# Side-chain edits in a minibinder against a Halobacillus sigma-70 region 2 protein

A lone tryptophan marked one end of the largely helical binding site on the target, an RNA polymerase sigma-70 region 2 domain-containing protein from Halobacillus. All structures and binding outcomes described here came from computation rather than experiment.

Target sequence: MNKDKELLDRISMREKDAFDQLTQKYTFYLHRLISRSIHNPREAETLLTEIFKSIWKTPQHYSREKHVSVGITKACLQLIADTVGNSHEGQKRSPIN

Starting binder, 86 residues: ESIILRLLRNAPGGNSAEFDKALKAIIKMLASGKYDEISDDMINMLAQLLMPEEEEEDESDLKRLAKRIRRRVFKELDDDDDDDDN

Computed backbone of the complex, before any changes:
């Protein structure tokens, strides 16, 4: 009966309709969450895109969570943390040059 | 009970100062590598505060954003696969 897990199973079978349904469900929520910390609209959409890329590439990562919404939120928060922690030096990967 | 859970319980909504304080604390903990201190309950309460917000006021903007993100996802997935060999 978990609708999100059903959608993730269908995404693992490459059903784009299931991906569209999950995207519609989570896009506004994730955009609002990201925008509380990431104020540049283009950066916010980049993070949002990365989350959904991850869902499409490895849906099983999210379906094994007890609650899919928790797993998606954790991934989003981690991306925000990586961006905020390194955004002032985001182009800097400590190049050995 | 953690301070973050207390902030989230007391938050009147996802636009509140309590929510922003809890979110900043969670972000700081993740940035410091304190992953074990982030509970599923914190995450669930944070999500509940944001997901029921303003469901009809943003309907057309939501649809446009979702379509743009969908297109970006598949465009970038195609580019990521090709870029790796250069």
């Amino acid at each position: 009966m978990n609708k999100d897990k059903e959608l993730l199973d269908r995404i693992s079978m490459r059903e784009k309709d299931a991906f569209d349904q999950l995207t519609q469900k989570y896009t506004f929520y994730l955009h609002r969450l990201i925008s509380r910390s990431i104020h540049n609209p283009r950066e916010a959409e980049t993070l949002l895109t990365e989350i959904f890329k991850s869902i499409w590439k490895t849906p099983q990562h999210y379906s094994r969570e007890k609650h899919v919404s928790v797993g998606i939120t954790k991934a989003c928060l981690q991306l925000i943390a990586d961006t905020v922690g390194n955004s002032h030096e985001g182009q800097k990967r400590s190049p050995i040059n | 009970e953690s301070i973050i859970l207390r902030l989230l319980r007391n938050a009147p909504g996802g636009n509140s100062a309590e929510f922003d304080k809890a979110l900043k604390a969670i972000i700081k903990m993740l940035a410091s590598g304190k992953y074990d201190e982030i509970s599923d309950d914190m995450i669930n309460m944070l999500a509940q505060l944001l997901m029921p917000e303003e469901e009809e006021e943003d309907e057309s903007d939501l649809k446009r954003l979702a379509k743009r993100i969908r297109r970006r996802v598949f465009k970038e997935l195609d580019d990521d696969d090709d870029d790796d060999d250069n």

Binder helices 2, 3 and 4 formed the starting interface. All edits were made in the binder, and each variant was built on and compared with the template, the best design up to that point.

## 1. L23Y and L62R

As a result of L23Y and L62R, predicted affinity increased. In helix 2, Tyr23 preserved the leucine's packing on target Leu33 and Arg36, reached Leu77, and added hydrogen bonds to Ser37 and the Leu33 backbone. Arg62 in helix 4 lay against target Phe28, as its predecessor had. The tyrosine, offering both a ring and a hydroxyl, seemed the likelier contributor, although it was not tested alone. This variant became the template.

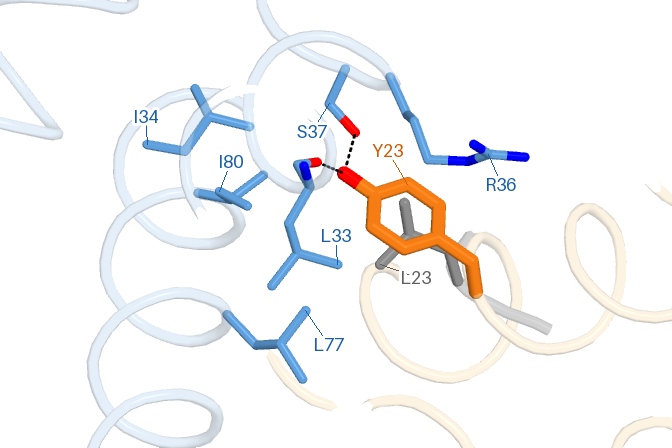
L23Y near target Leu33, Arg36, Ser37 and Leu77, with the old side chain gray, the new one orange and target residues blue. These views use one predicted model apiece and draw its polar contacts as dashes; the text follows the consensus of the predictions, so the two can differ.

## 2. A47E and R72E

The variant with A47E and R72E was predicted to bind less strongly than the template, and was dropped. Glu47 in helix 3 formed hydrogen bonds to target Ser69, Thr73 and the Val70 backbone, while Glu72 in helix 4 lost the arginine's hydrogen bond to target Thr46. The new bonds may not have repaid the cost of stripping water from a carboxylate.

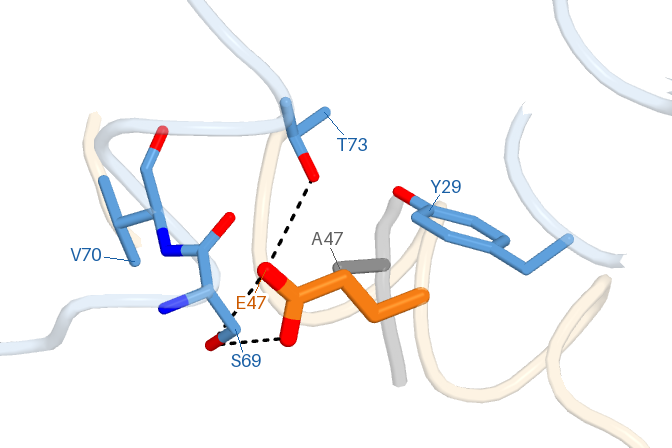
A47E with target Tyr29, Ser69, Val70 and Thr73.

## 3. I43D and D80E

For I43D and D80E, modelled binding worsened sharply, so the template stayed. Ile43 in helix 3 had packed against target Val70, Thr73 and Lys74; aspartate offered only a hydrogen bond to Ser69, and the binder shifted position. Glu80 added a salt bridge to target Lys57, which pointed to the missing hydrophobic anchor as the more probable cause.

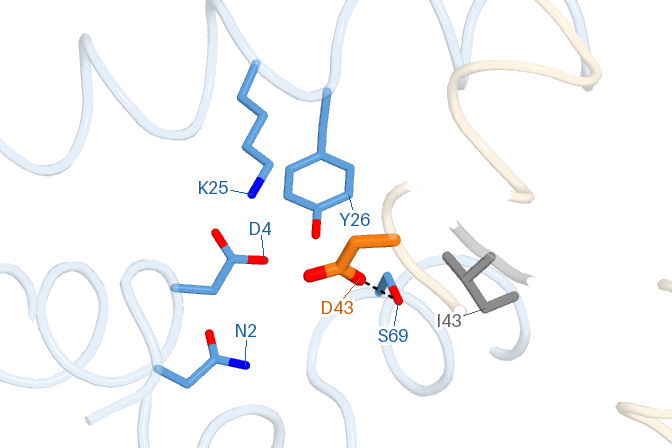
I43D with target Lys25, Tyr26 and Ser69, the old binder overlaid on the new pose.

## 4. D40Q and E57W

D40Q and E57W weakened predicted binding and were not retained. Neutral Gln40 in helix 3 gave up a salt bridge to target Lys74, though it also removed a negative charge near target Glu65. Trp57, in a loop, found no partner beyond target Phe28, which the glutamate already touched.

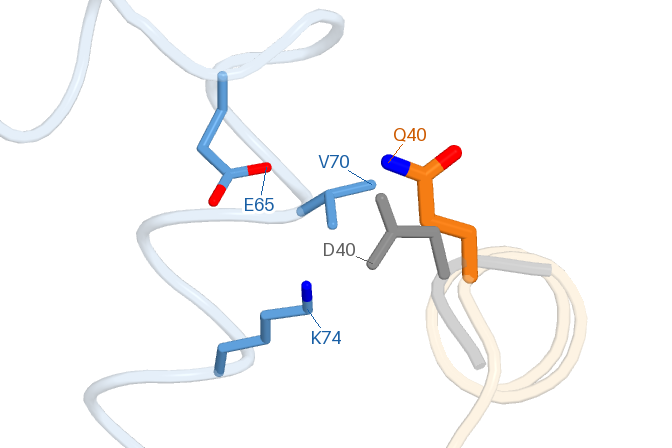
D40Q with target Glu65, Val70 and Lys74.

## 5. L30R, N44R and R72N

With L30R, N44R and R72N in place, the template remained by far the better predicted binder. Arg30 in helix 2 still met target Leu77 and Gln78, but binder Tyr23 and Ile27 lost contact with that leucine, suggesting that a charge disturbed the hydrophobic cluster. Arg44 gained a hydrogen bond to target His67, whereas the shorter Asn72 no longer reached target Thr46.

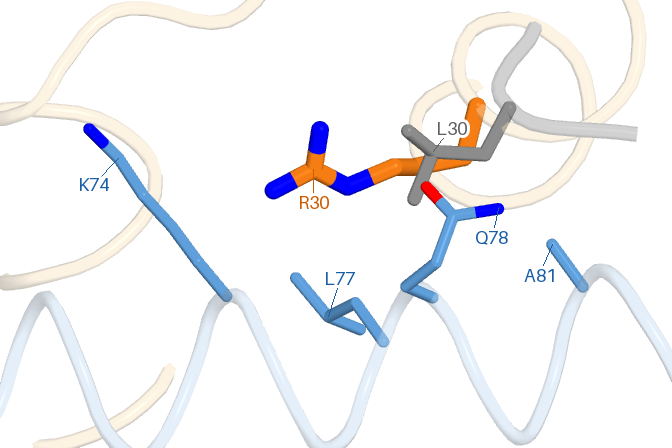
L30R with target Lys74, Leu77, Gln78 and Ala81.

## 6. E53Q, L65K and F74L

Following E53Q, L65K and F74L, computed affinity decreased, and the variant was set aside. Gln53 exchanged a salt bridge with target Arg32 for a hydrogen bond. In helix 4, Lys65 only grazed target Thr27 and His31, where leucine had packed, and Leu74 kept target Phe19 but lost Lys16 and Trp56. Any of these losses could have contributed.

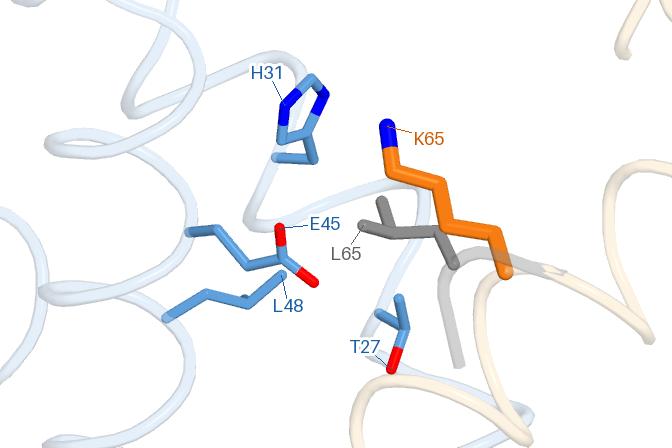
L65K with target Thr27, His31, Glu45 and Leu48.

## 7. Y35T, R62Y and V73D

The variant carrying Y35T, R62Y and V73D bound more weakly in the model and was discarded. Val73 in helix 4 had nestled among target Phe19, Thr49, Phe52 and Lys53. Aspartate retained only Thr49, with a hydrogen bond, and its charge probably suited the aromatic surroundings poorly. Tyr62 added contact with target Gln24, while loop position 35 stayed marginal.

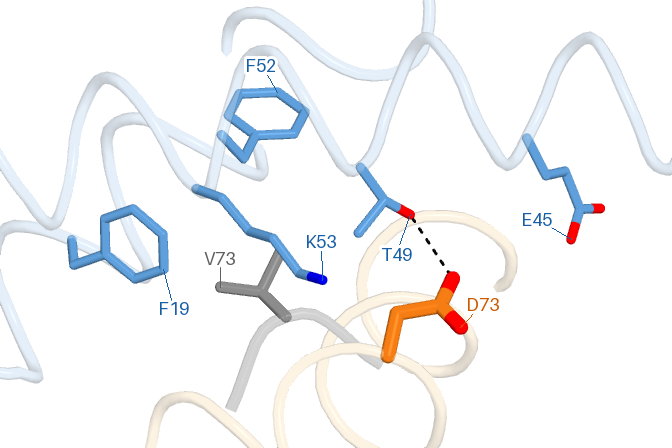
V73D with target Phe19, Thr49, Phe52 and Lys53.

## 8. I27V, A47T and V73F

For I27V, A47T and V73F, predicted binding declined, leaving the template unchanged. The shorter Val27 in helix 2 lost target Leu77, and Thr47 gained a hydrogen bond to target Thr73. Phe73 reached target Trp56 but left Thr49 and Phe52. Neighbouring helix 4 contacts also disappeared, as might happen if the ring were too bulky.

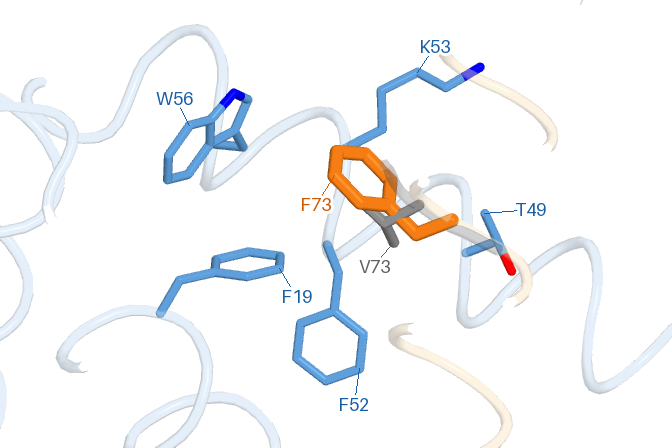
V73F with target Phe19, Thr49, Phe52, Lys53 and Trp56.

## 9. M29L and D40S

M29L and D40S strengthened predicted binding and were carried forward. Position 29 in helix 2 had no stable target contact in either form. Ser40 lost the salt bridge to target Lys74 and the packing on Val70, but removed the like charge near Glu65. Glutamine had done much the same in variant 4, so the contacts did not explain the gain.

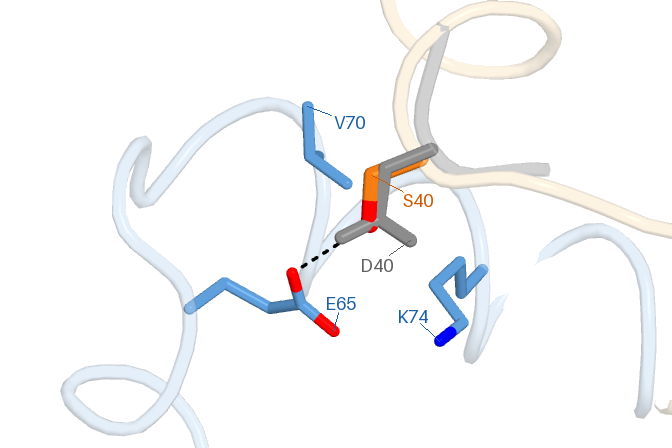
D40S with target Glu65, Val70 and Lys74.

## 10. K63R, A66G and D83L

With K63R, A66G and D83L, the template was roughly matched in predicted binding and was kept. Gly66 in helix 4 lacked the methyl group that had packed on target Gln24 and Thr27. Arg63 merely brushed target Gln24, as lysine had, and loop residue 83 had no lasting contact. These positions appeared to contribute little.

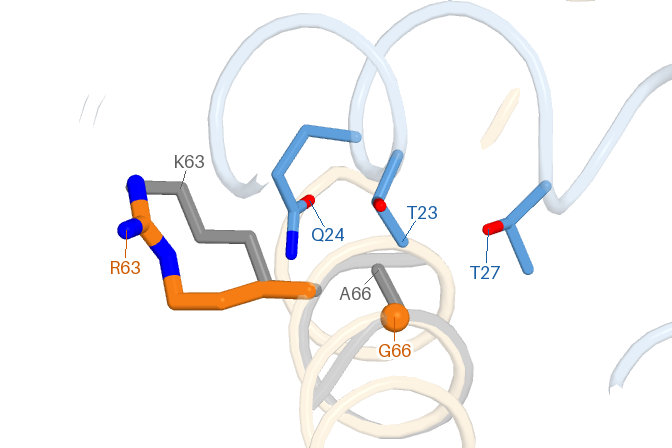
A66G and K63R with target Thr23, Gln24 and Thr27.

## 11. Y23D and F74M

As a result of Y23D and F74M, predicted affinity fell steeply, and neither edit was kept. Asp23 lost both of the tyrosine's hydrogen bonds and its packing on target Leu33 and Arg36. The binder shifted, and its Ile27 left target Ile80 and Ala81. Met74 still touched target Phe19 and Trp56, so removal of the tyrosine was probably the greater disruption.

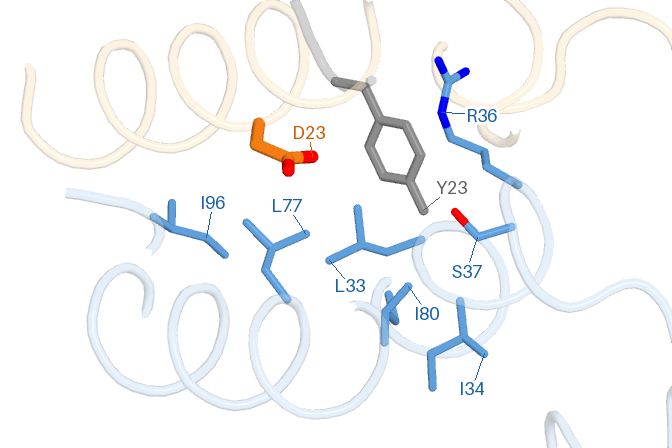
Y23D with target Leu33, Arg36, Ser37 and Leu77.

## 12. A31I, A47L and R68P

The A31I, A47L and R68P variant was predicted to bind less well than the template, which stayed. Ile31 gained packing on target Ala81 and Val84, and Leu47 on Tyr29 and Ser69, yet binder Tyr23 and Ile27 lost target Leu77. The added bulk may have displaced established contacts. Pro68 removed a salt bridge to target Glu45 and, lacking a backbone amide hydrogen, may have strained helix 4.

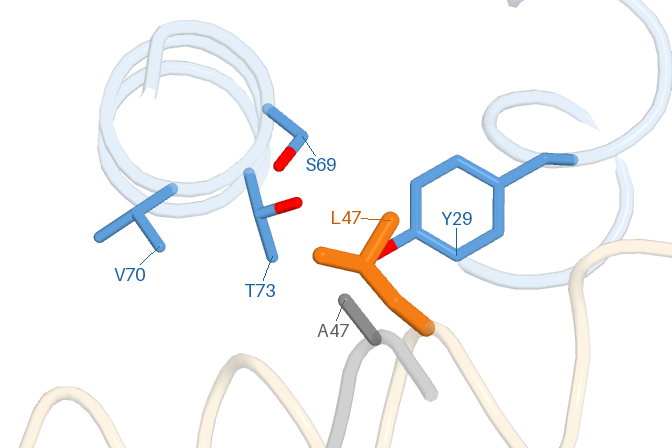
A47L with target Tyr29, Ser69, Val70 and Thr73.

## 13. E54V and R72L

For E54V and R72L, computed binding held about level, and the template was not replaced. Val54 in helix 3 packed against target Phe28, Tyr29 and Arg32, where glutamate had made no consistent contact. Leu72 lost the hydrogen bond to target Thr46 and scarcely reached Thr49. A gain and a loss may have cancelled, or both may have been minor.

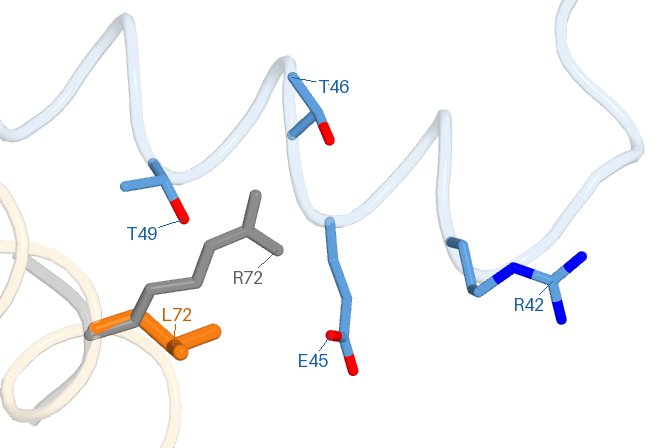
R72L with target Glu45, Thr46 and Thr49.

## 14. I26V and N44W

I26V and N44W left predicted binding essentially unchanged and were not adopted. Position 26 only skimmed target Leu77 with either side chain. Trp44 in helix 3 added target His67 to the existing Val70 contact, but covering this loop residue brought no evident benefit.

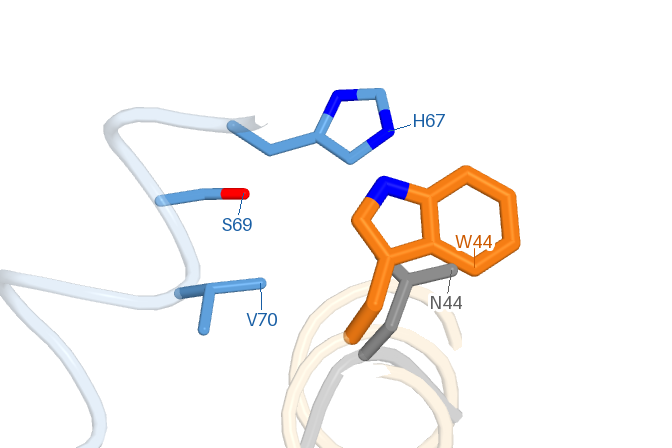
N44W with target His67, Ser69 and Val70.

## 15. D20E, L30Y and E54V

With D20E, L30Y and E54V, the template was outperformed in predicted binding, and this variant replaced it. Glu20 in helix 2 preserved the salt bridge to target Arg36, and Tyr30 kept the packing on target Leu77 and Gln78. Val54 again covered target Phe28, Tyr29 and Arg32. Elsewhere, binder Leu46 reached target Leu77, and binder Tyr35 and Ser40 formed hydrogen bonds to target Gln78 and Lys74, respectively. Broader packing plausibly helped, although no single edit could be credited.

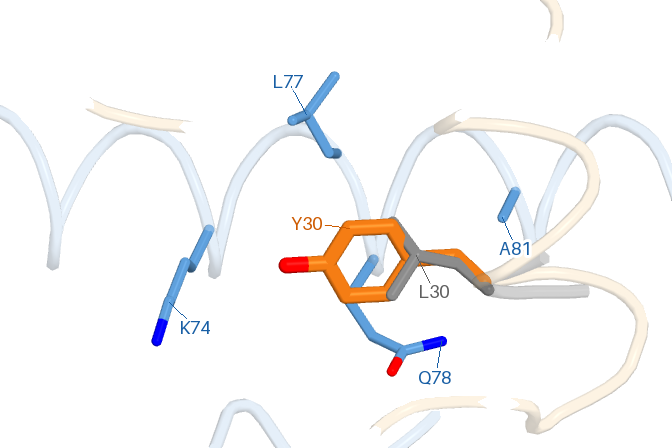
L30Y with target Lys74, Leu77, Gln78 and Ala81.

## 16. N44Q and L65E

After N44Q and L65E, predicted affinity dropped, and the template stood. Gln44 touched target Val70 just as asparagine had. Glu65 in the binder retained target Thr27 and Phe28 but lost His31. Together with the lysine in variant 6, this suggested that the patch preferred a nonpolar partner to either charge.

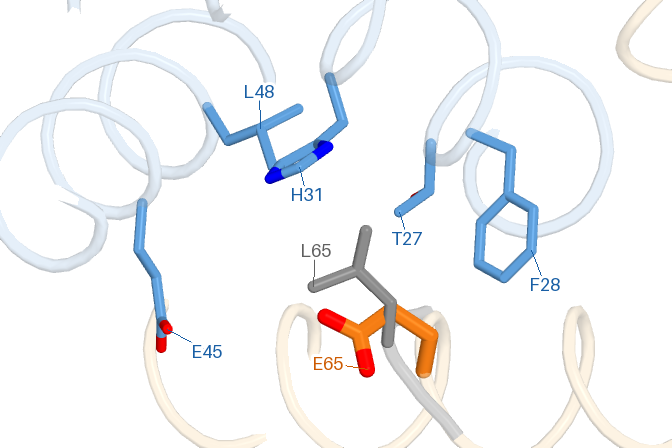
L65E with target Thr27, Phe28, His31 and Glu45.

## 17. Y30A and R70K

The Y30A and R70K variant bound far more weakly in the model and was rejected. Lys70 in helix 4 reproduced the arginine's packing on target Phe19 and its salt bridge to target Asp20. Ala30, however, was too short to pack on target Leu77 and Gln78, and binder Tyr23 also lost that leucine. The vacated space was the likelier cause.

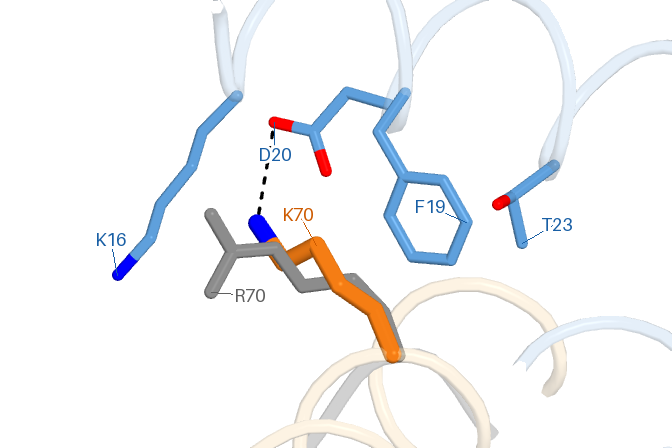
R70K with target Lys16, Phe19, Asp20 and Thr23.

## 18. D61E, V73A and E76A

For D61E, V73A and E76A, predicted binding was about the same, so the template was retained. Glu61 in helix 4 reached target Phe28, while Ala73 kept only target Phe52. Ala76 removed both a salt bridge to target Lys53 and a like charge near Glu50, effects that may have offset each other. Position 73 seemed to tolerate shrinkage better than charge or bulk.

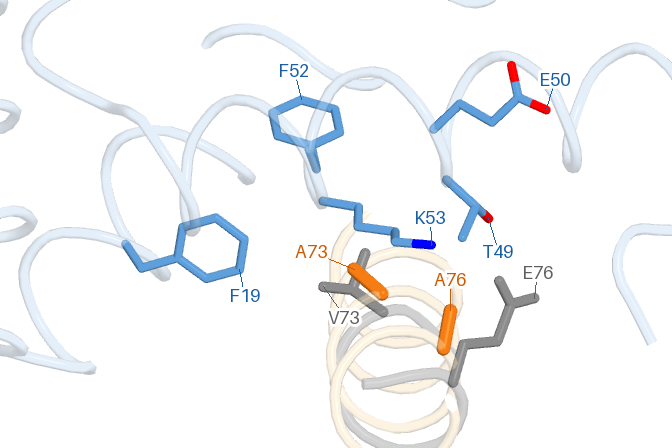
V73A and E76A with target Phe19, Thr49, Glu50, Phe52 and Lys53.

## Final design and preferences of the target

Variant 15 was the best overall, with a confidently modelled interface and far better predicted binding than the starting binder. It carried D20E, L23Y, M29L, L30Y, D40S, E54V and L62R.

Final sequence: ESIILRLLRNAPGGNSAEFEKAYKAIIKLYASGKYDEISSDMINMLAQLLMPEVEEEDESDRKRLAKRIRRRVFKELDDDDDDDDN

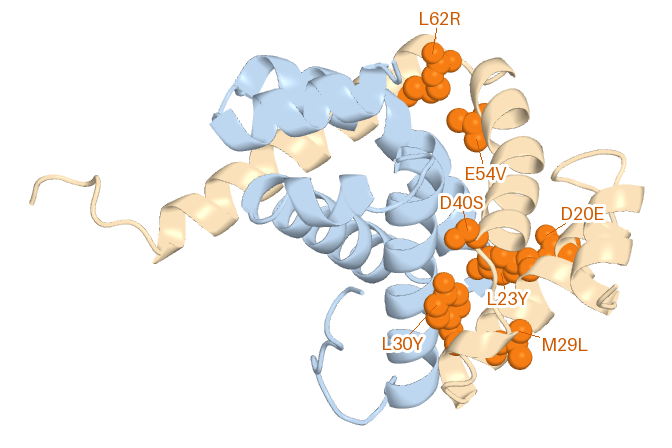
The final complex, with the target pale blue, the binder pale orange and side chains that differ from the start shown as orange spheres.

Because every variant combined edits, preferences at individual positions remained inferences. The predictions favored a cluster of large, uncharged binder residues around target Leu77: Tyr23, which also hydrogen-bonded to target Ser37 and the Leu33 backbone, Ile27, and a bulky residue such as Tyr30. In helix 3 they favored hydrophobic Ile43 against target Val70, Thr73 and Lys74, with small residues at 40 and 47, and they accommodated Val54 beside target Phe28 and Tyr29.

In helix 4, the predictions favored Leu65 against target Thr27 and His31, a small nonpolar residue at 73, and Phe74 against target Phe19 and Trp56. Binder Glu20, Arg68 and Arg70 supplied complementary charges for target Arg36, Glu45 and Asp20, respectively. The changes to avoid, judging from the variants predicted to bind worse, were charges at binder positions 23, 30, 43, 65 and 73, shrinkage at 23, 27, 30 and 74, enlargement at 47 and 73, and proline within helix 4.